A binder for this site on a cupin domain-containing protein from Streptomycetaceae had to cope with a chemically mixed surface. Exposed strands and loops set arginines and glutamates among valines, prolines and a tryptophan, so covering the nonpolar patches meant accommodating charges of both signs.

The target sequence was: MSHEPMQMQVLDVHEVEPVEVAPGITRRRLPATPRARGWMYDFAPGAQWPEEDVHEAEERYYVISGEFIDCGHRLGPGSYVVFAPGSTHRPRTETGARMLGISILTR

The starting design, a helical minibinder of 88 residues, was: ETLLERYRRAVAQIDSGLPPEEEVSYARAAASLMQLVFVESDEAYRYIVAIVYEPDPERARALRRELKALFLAQLDEFAAAAEEYERQ

Predicted starting complex, target first:
Amino acid sequence: MSHEPMQMQVLDVHEVEPVEVAPGITRRRLPATPRARGWMYDFAPGAQWPEEDVHEAEERYYVISGEFIDCGHRLGPGSYVVFAPGSTHRPRTETGARMLGISILTR
Amino acid sequence: ETLLERYRRAVAQIDSGLPPEEEVSYARAAASLMQLVFVESDEAYRYIVAIVYEPDPERARALRRELKALFLAQLDEFAAAAEEYERQ
Repeated sequence: MSHEPMQMQVLDVHEVEPVEVAPGITRRRLPATPRARGWMYDFAPGAQWPEEDVHEAEERYYVISGEFIDCGHRLGPGSYVVFAPGSTHRPRTETGARMLGISILTR
Repeated sequence: ETLLERYRRAVAQIDSGLPPEEEVSYARAAASLMQLVFVESDEAYRYIVAIVYEPDPERARALRRELKALFLAQLDEFAAAAEEYERQ
């Protein structure tokens, strides 16, 4: 009888090559499942997402370091943010910041 | 409008004679749709960044053309992933 394969995935984010996805913004792809996709984003000081980002799925992020300015809020480390499907935002930072982002496929 | 129709419509605007910044916005939309349906999108984003940093307008246009070709080459993979996404 075979056992179920291990269902834990472990990643050292320092081993992931960041990809620049917009001026001053890099992301690292994190392990994903059919239900969820994850990224770690680094924004350089002064960086802003280049256009209003529309979330087709539920998205969440957790601020690891620095400060994001988003939807009228200043979000420092430890901030946990949830965006419902269909919501929009355009995050920026004055100081530089890092966040862990998760997109959740709900349908 | 289906996700595939949205993807095709966005890709059609790249290298189509629009102002360059609008073409880049459509390229971002196409890449965002790849991301939504869990198709690998890093190469598309590398092209988008290269285009934004390129000061020579002719070279930037050539890069947009290459990017459009990349999106079109991904059409079958996108269609399959979009069907799977929409089935859920």

All structures and binding outcomes here were computed, and none was measured in an experiment. Each mutant was compared with its parent, the best design at that point.

In the Tyr85Gln mutant, the binder's predicted hold on the target was weaker. Tyr85, in helix 4, had rested against target Leu105, and the mutant could not be placed with confidence. A polar amide was probably a poorer partner for leucine than an aromatic ring.

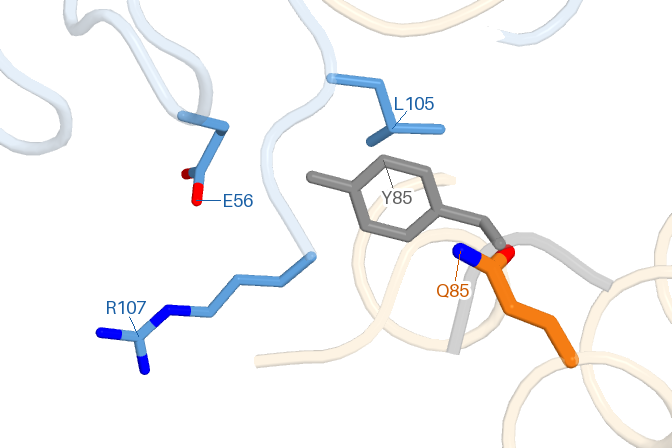
Tyr85Gln is laid onto the parent's pose, with the old side chain gray, the new one orange and target Glu56, Leu105 and Arg107 blue. The close-ups each come from a single predicted structure, whose polar contacts are dashed; the discussion ignores those that don't recur across predictions.

The Gln35Tyr mutant looked like a worse binder than the parent in the prediction. Gln35, in helix 2, had hydrogen-bonded to target Arg27, made a backbone hydrogen bond with target Arg37 and lain against target Trp39. No reliable pose emerged with tyrosine, whose ring may have been too bulky here.

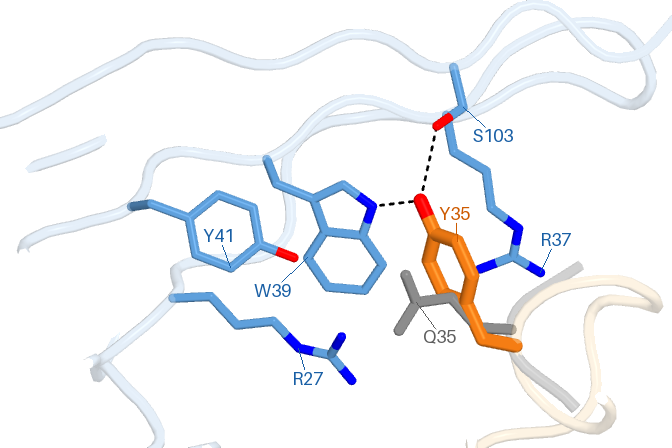
Gln35Tyr is shown with target Arg27, Arg37 and Trp39.

Tyr53His was predicted to disfavor complex formation. From helix 3, Tyr53 had hydrogen-bonded to target Glu20 and packed against both it and Pro23. The mutant's placement was uncertain, but the shorter histidine plausibly could not do both jobs.

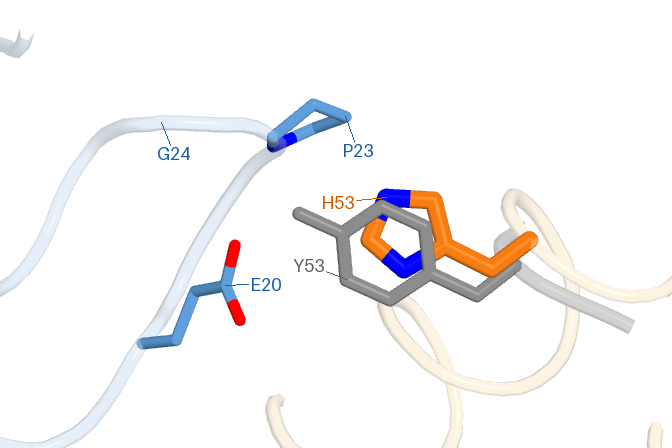
Tyr53His is shown with target Glu20, Pro23 and Gly24.

In the Gln35Asp mutant, the modelled hold was far stronger, and this design became the parent. Aspartate kept the contacts with target Arg37 and Trp39 while turning the hydrogen bond to Arg27 into a salt bridge. A compact anion apparently suited this arginine-rich patch better than either glutamine or tyrosine. Elsewhere, binder Gln88 gained a backbone hydrogen bond with target Arg107, while binder Phe38 and Tyr85 lost contact with target Ala36 and Leu105, respectively.

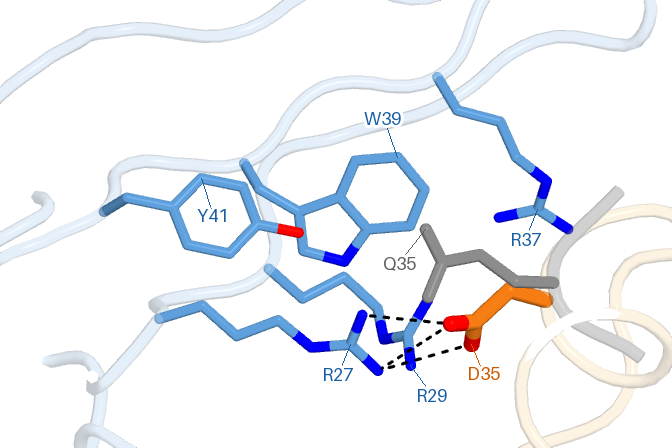
Gln35Asp is shown with target Arg27, Arg29, Arg37 and Trp39.

The Glu86Val mutant looked, by computation, like a far worse binder than its parent. Glu86, in helix 4, had made a backbone hydrogen bond with target Arg107, and the mutant gave no trustworthy pose. A backbone contact did not readily explain a side-chain preference, though valine's lower helix propensity may have mattered.

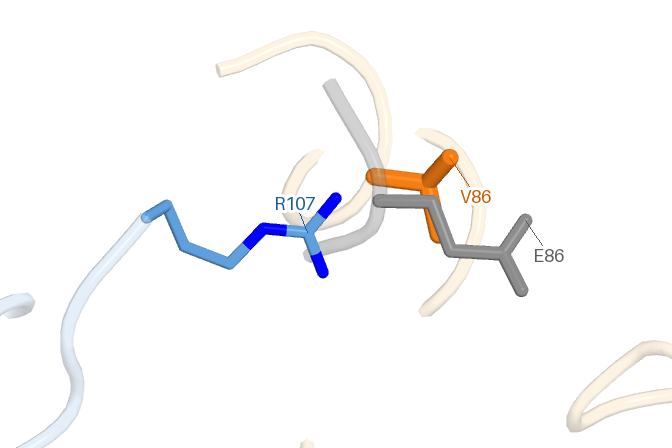
Glu86Val is laid onto the parent's pose beside target Arg107.

Tyr45Leu was expected to strongly disfavor complex formation. Tyr45, in helix 3, had lain across target Val21 and Arg27, whereas the mutant could not be positioned reliably. A broad ring can cover both a valine and the flat end of an arginine, which leucine probably could not manage.

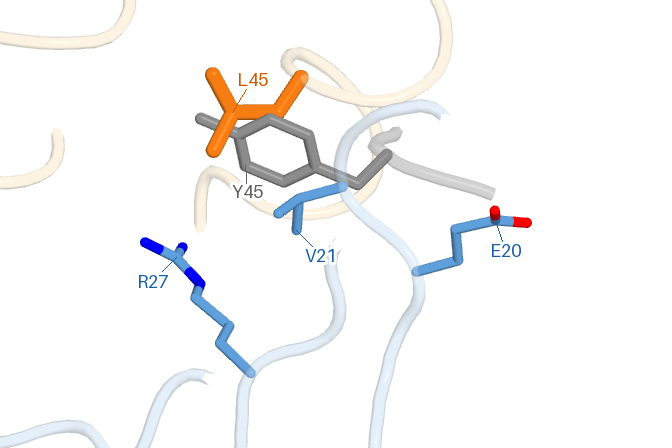
Tyr45Leu is shown with target Glu20, Val21 and Arg27.

In the Arg28His mutant, the predicted hold was much weaker. Arg28, in helix 2, had packed against target Pro50, but histidine only grazed target Val21, Pro50 and Glu51, suggesting insufficient reach. The backbone hydrogen bonds from binder Asp35 and Gln88 to target Arg37 and Arg107 also disappeared.

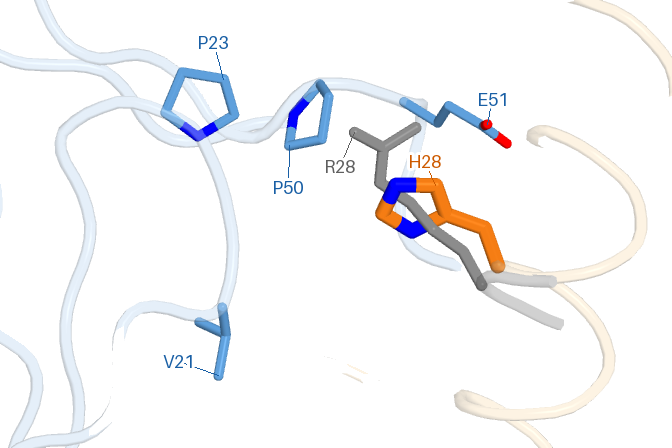
Arg28His is shown with target Val21, Pro50 and Glu51.

The Phe38Gly mutant looked like a better binder in the model and replaced the parent. This loop phenylalanine had touched target Pro34, Arg37 and Leu105, whereas glycine merely brushed Arg37. However, binder Val37 gained a backbone hydrogen bond with target Arg37 and binder Tyr85 returned to target Leu105, although binder Gln88 lost its bond with target Arg107. A smaller, more flexible residue may have let its neighbors settle closer.

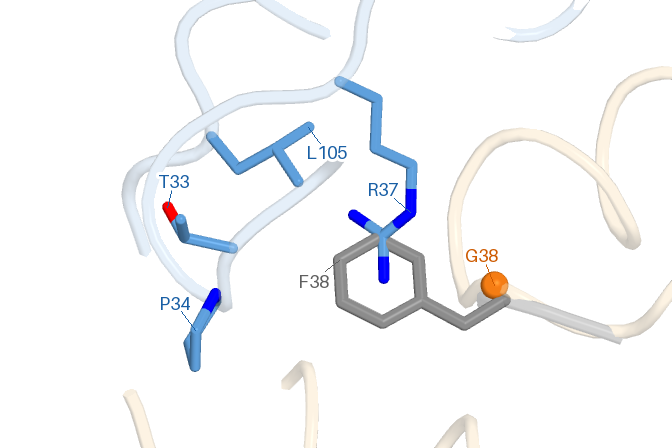
Phe38Gly is shown with target Pro34, Arg37 and Leu105.

Tyr85Leu was computed to strongly disfavor complex formation. It removed the ring that lay against target Leu105 and left the binding geometry unresolved. Since polar glutamine and nonpolar leucine both fell short, tyrosine's size and shape seemed to matter more than hydrophobicity alone.

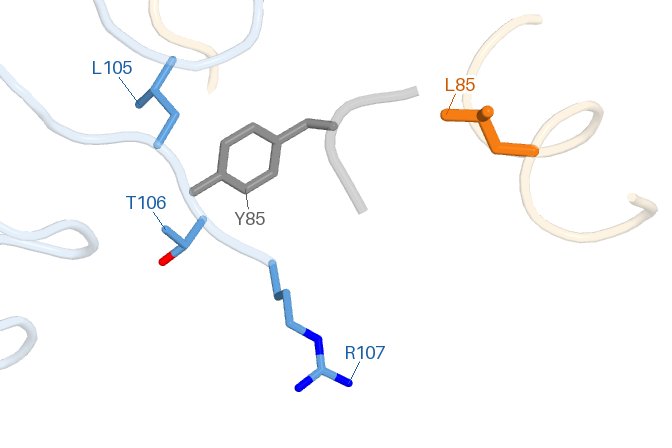
Tyr85Leu is laid onto the parent's pose beside target Leu105, Thr106 and Arg107.

In the Val52Ile mutant, the modelled hold was far weaker. Val52, in helix 3, had only skimmed target Pro23, and isoleucine yielded no dependable pose. Crowding was possible, but so light a contact did not explain so large a loss.

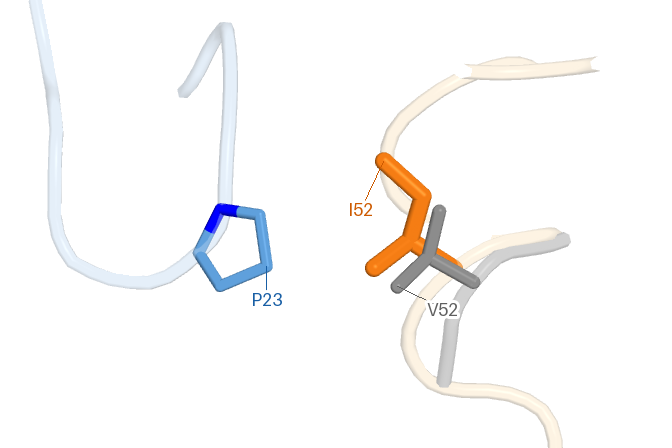
Val52Ile is laid onto the parent's pose beside target Pro23.

The Ser41Glu mutant looked like a much worse binder than the parent in the prediction. The loop serine's hydrogen bond to target Arg27 gave way to salt bridges with target Arg29 and Arg37, while binder Arg28 lost a salt bridge it had by then formed with target Glu51. Satisfying the longer side chain may have pulled the binder away from better contacts.

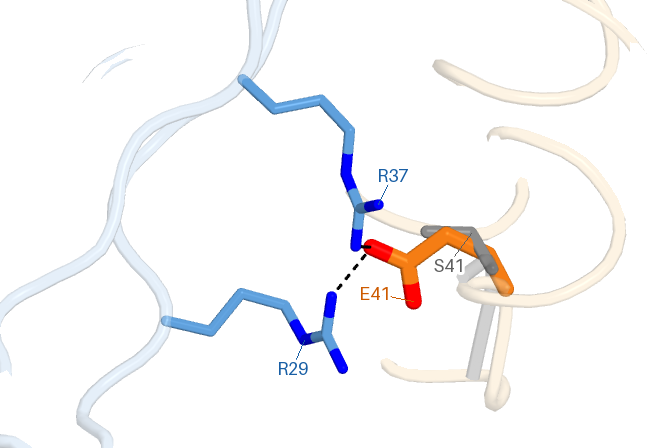
Ser41Glu is shown with target Arg29 and Arg37, with the parent laid onto the mutant's pose.

Arg28Ile was predicted to work heavily against complex formation. Isoleucine packed against target Pro50 and Glu51 but could not replace arginine's salt bridge to the latter, and binder Val37 lost its backbone bond with target Arg37. Packing alone appeared insufficient here.

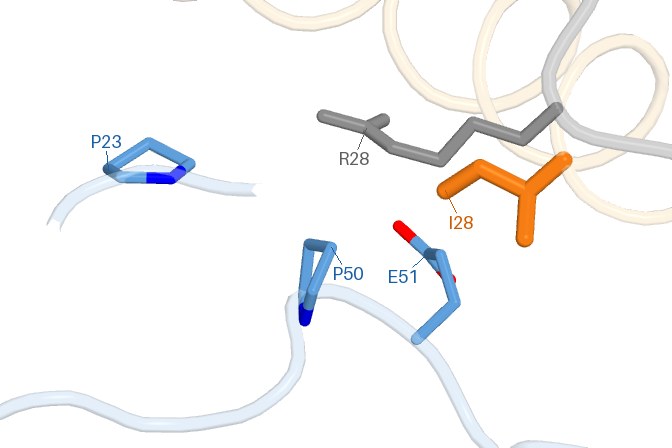
Arg28Ile is shown with target Pro23, Pro50 and Glu51.

In the Arg28Asn mutant, the computed hold was far weaker. Asparagine hardly reached target Pro50 and offered no salt bridge to Glu51. The hydrogen bonds from binder Ser25 to target Glu51 and from binder Val37 to target Arg37 went too. Together, the replacements suggested that position 28 needed both length and positive charge.

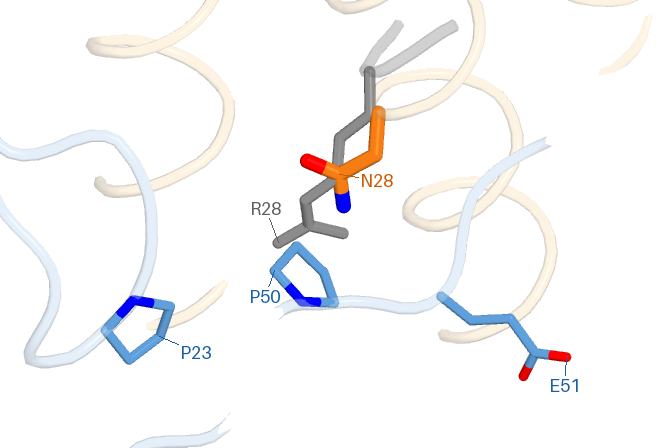
Arg28Asn is shown with target Pro23, Pro50 and Glu51.

The Asp42Asn mutant was modelled as a far worse binder than the parent. Asp42, in helix 3, had touched target Val19 and formed a salt bridge with target Arg29. The mutant's pose was uncertain, but because asparagine is nearly the same size, the lost charge was the likely cause.

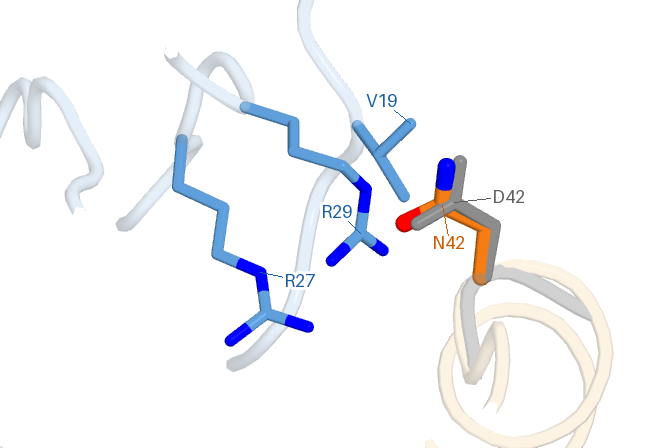
Asp42Asn is laid onto the parent's pose beside target Val19, Arg27 and Arg29.

Leu36Ser was expected to greatly disfavor complex formation. Leu36, in helix 2, had leaned on target Glu56 and made a backbone hydrogen bond with target Arg37, while serine kept no lasting contact. The binder shifted, and its Val37 and Tyr53 lost their hydrogen bonds with target Arg37 and Glu20. Leucine's bulk may have braced the wider interface.

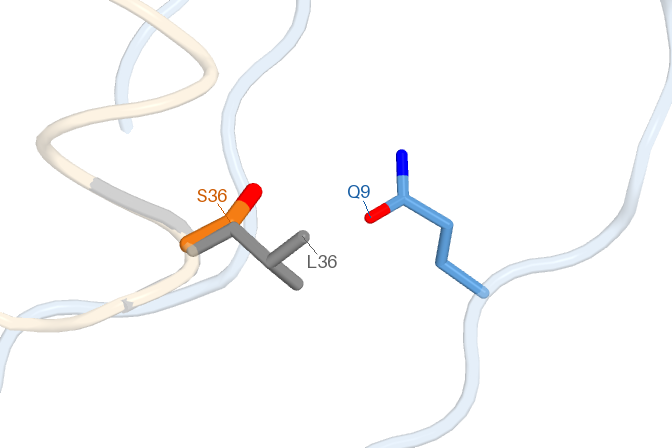
Leu36Ser is shown with target Gln9, with the parent laid onto the mutant's pose.

In the Glu40Asn mutant, the predicted hold was stronger, and the mutation was carried forward. The loop glutamate had formed a salt bridge with target Arg29, which asparagine scarcely touched, so the contacts did not explain the gain. Perhaps that arginine, already paired with binder Asp42, had little use for another partner.

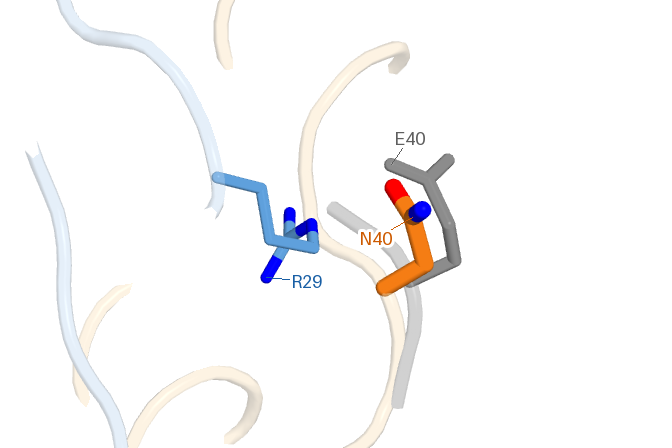
Glu40Asn is shown with target Arg29.

Asn40Thr was computed to disfavor complex formation relative to the new parent. Threonine made a hydrogen bond to target Arg29 where asparagine had made only glancing contact. As with glutamate, engaging this arginine brought no net advantage, possibly because asparagine better suited the loop's shape.

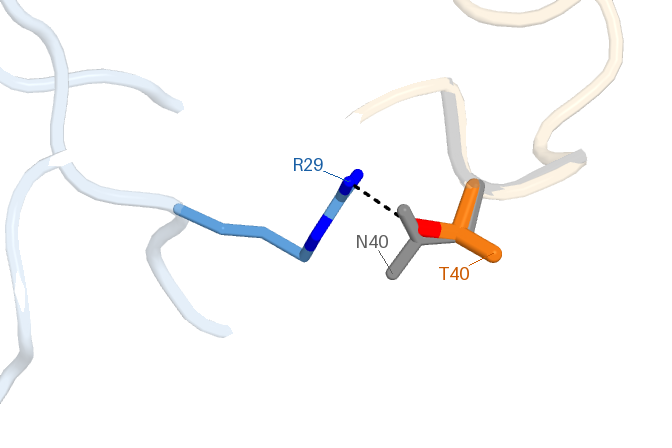
Asn40Thr is shown with target Arg29.

The best design overall combined Gln35Asp, Phe38Gly and Glu40Asn. It was predicted to bind far better than the starting design, and its interface was modelled with confidence.

Its sequence was: ETLLERYRRAVAQIDSGLPPEEEVSYARAAASLMDLVGVNSDEAYRYIVAIVYEPDPERARALRRELKALFLAQLDEFAAAAEEYERQ

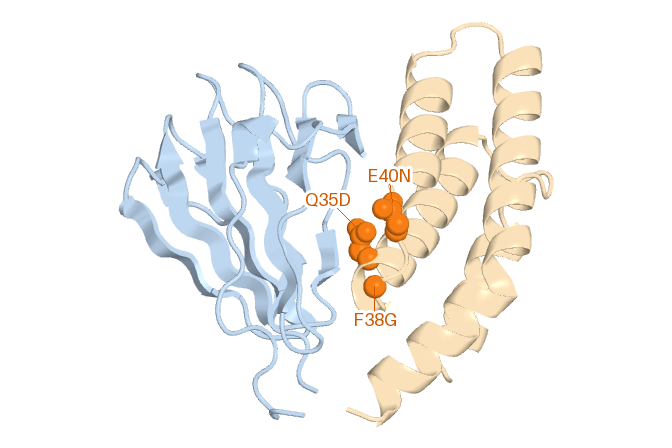
The whole final complex is shown with the target pale blue, the binder pale orange and the side chains changed by Gln35Asp, Phe38Gly and Glu40Asn as orange spheres.

The predictions favored a binder that met the target's charges with side chains of suitable length: short acids at 35 and 42 for target Arg27 and Arg29, a small hydrogen-bonding serine at 41, and a long, positive arginine at 28 for target Pro50 and Glu51. They also favored tyrosines at 45, 53 and 85, lying against target Val21 and Arg27, Glu20 and Pro23, and Leu105, respectively. Leucine at binder position 36, valine at 52 and glutamate at 86 were each preferred to the one alternative tried. In the binder's loop, glycine at 38 and asparagine at 40 fared best despite making little contact.

The changes to avoid, by these predictions, were replacing the interface tyrosines, neutralizing binder Arg28 or Asp42, shrinking Leu36, and adding bulk at 35 or 52. Extra salt bridges or hydrogen bonds from binder positions 40 and 41 to target Arg29 also accompanied poorer predicted binding, so a new contact was worth having only when it suited the interface as a whole.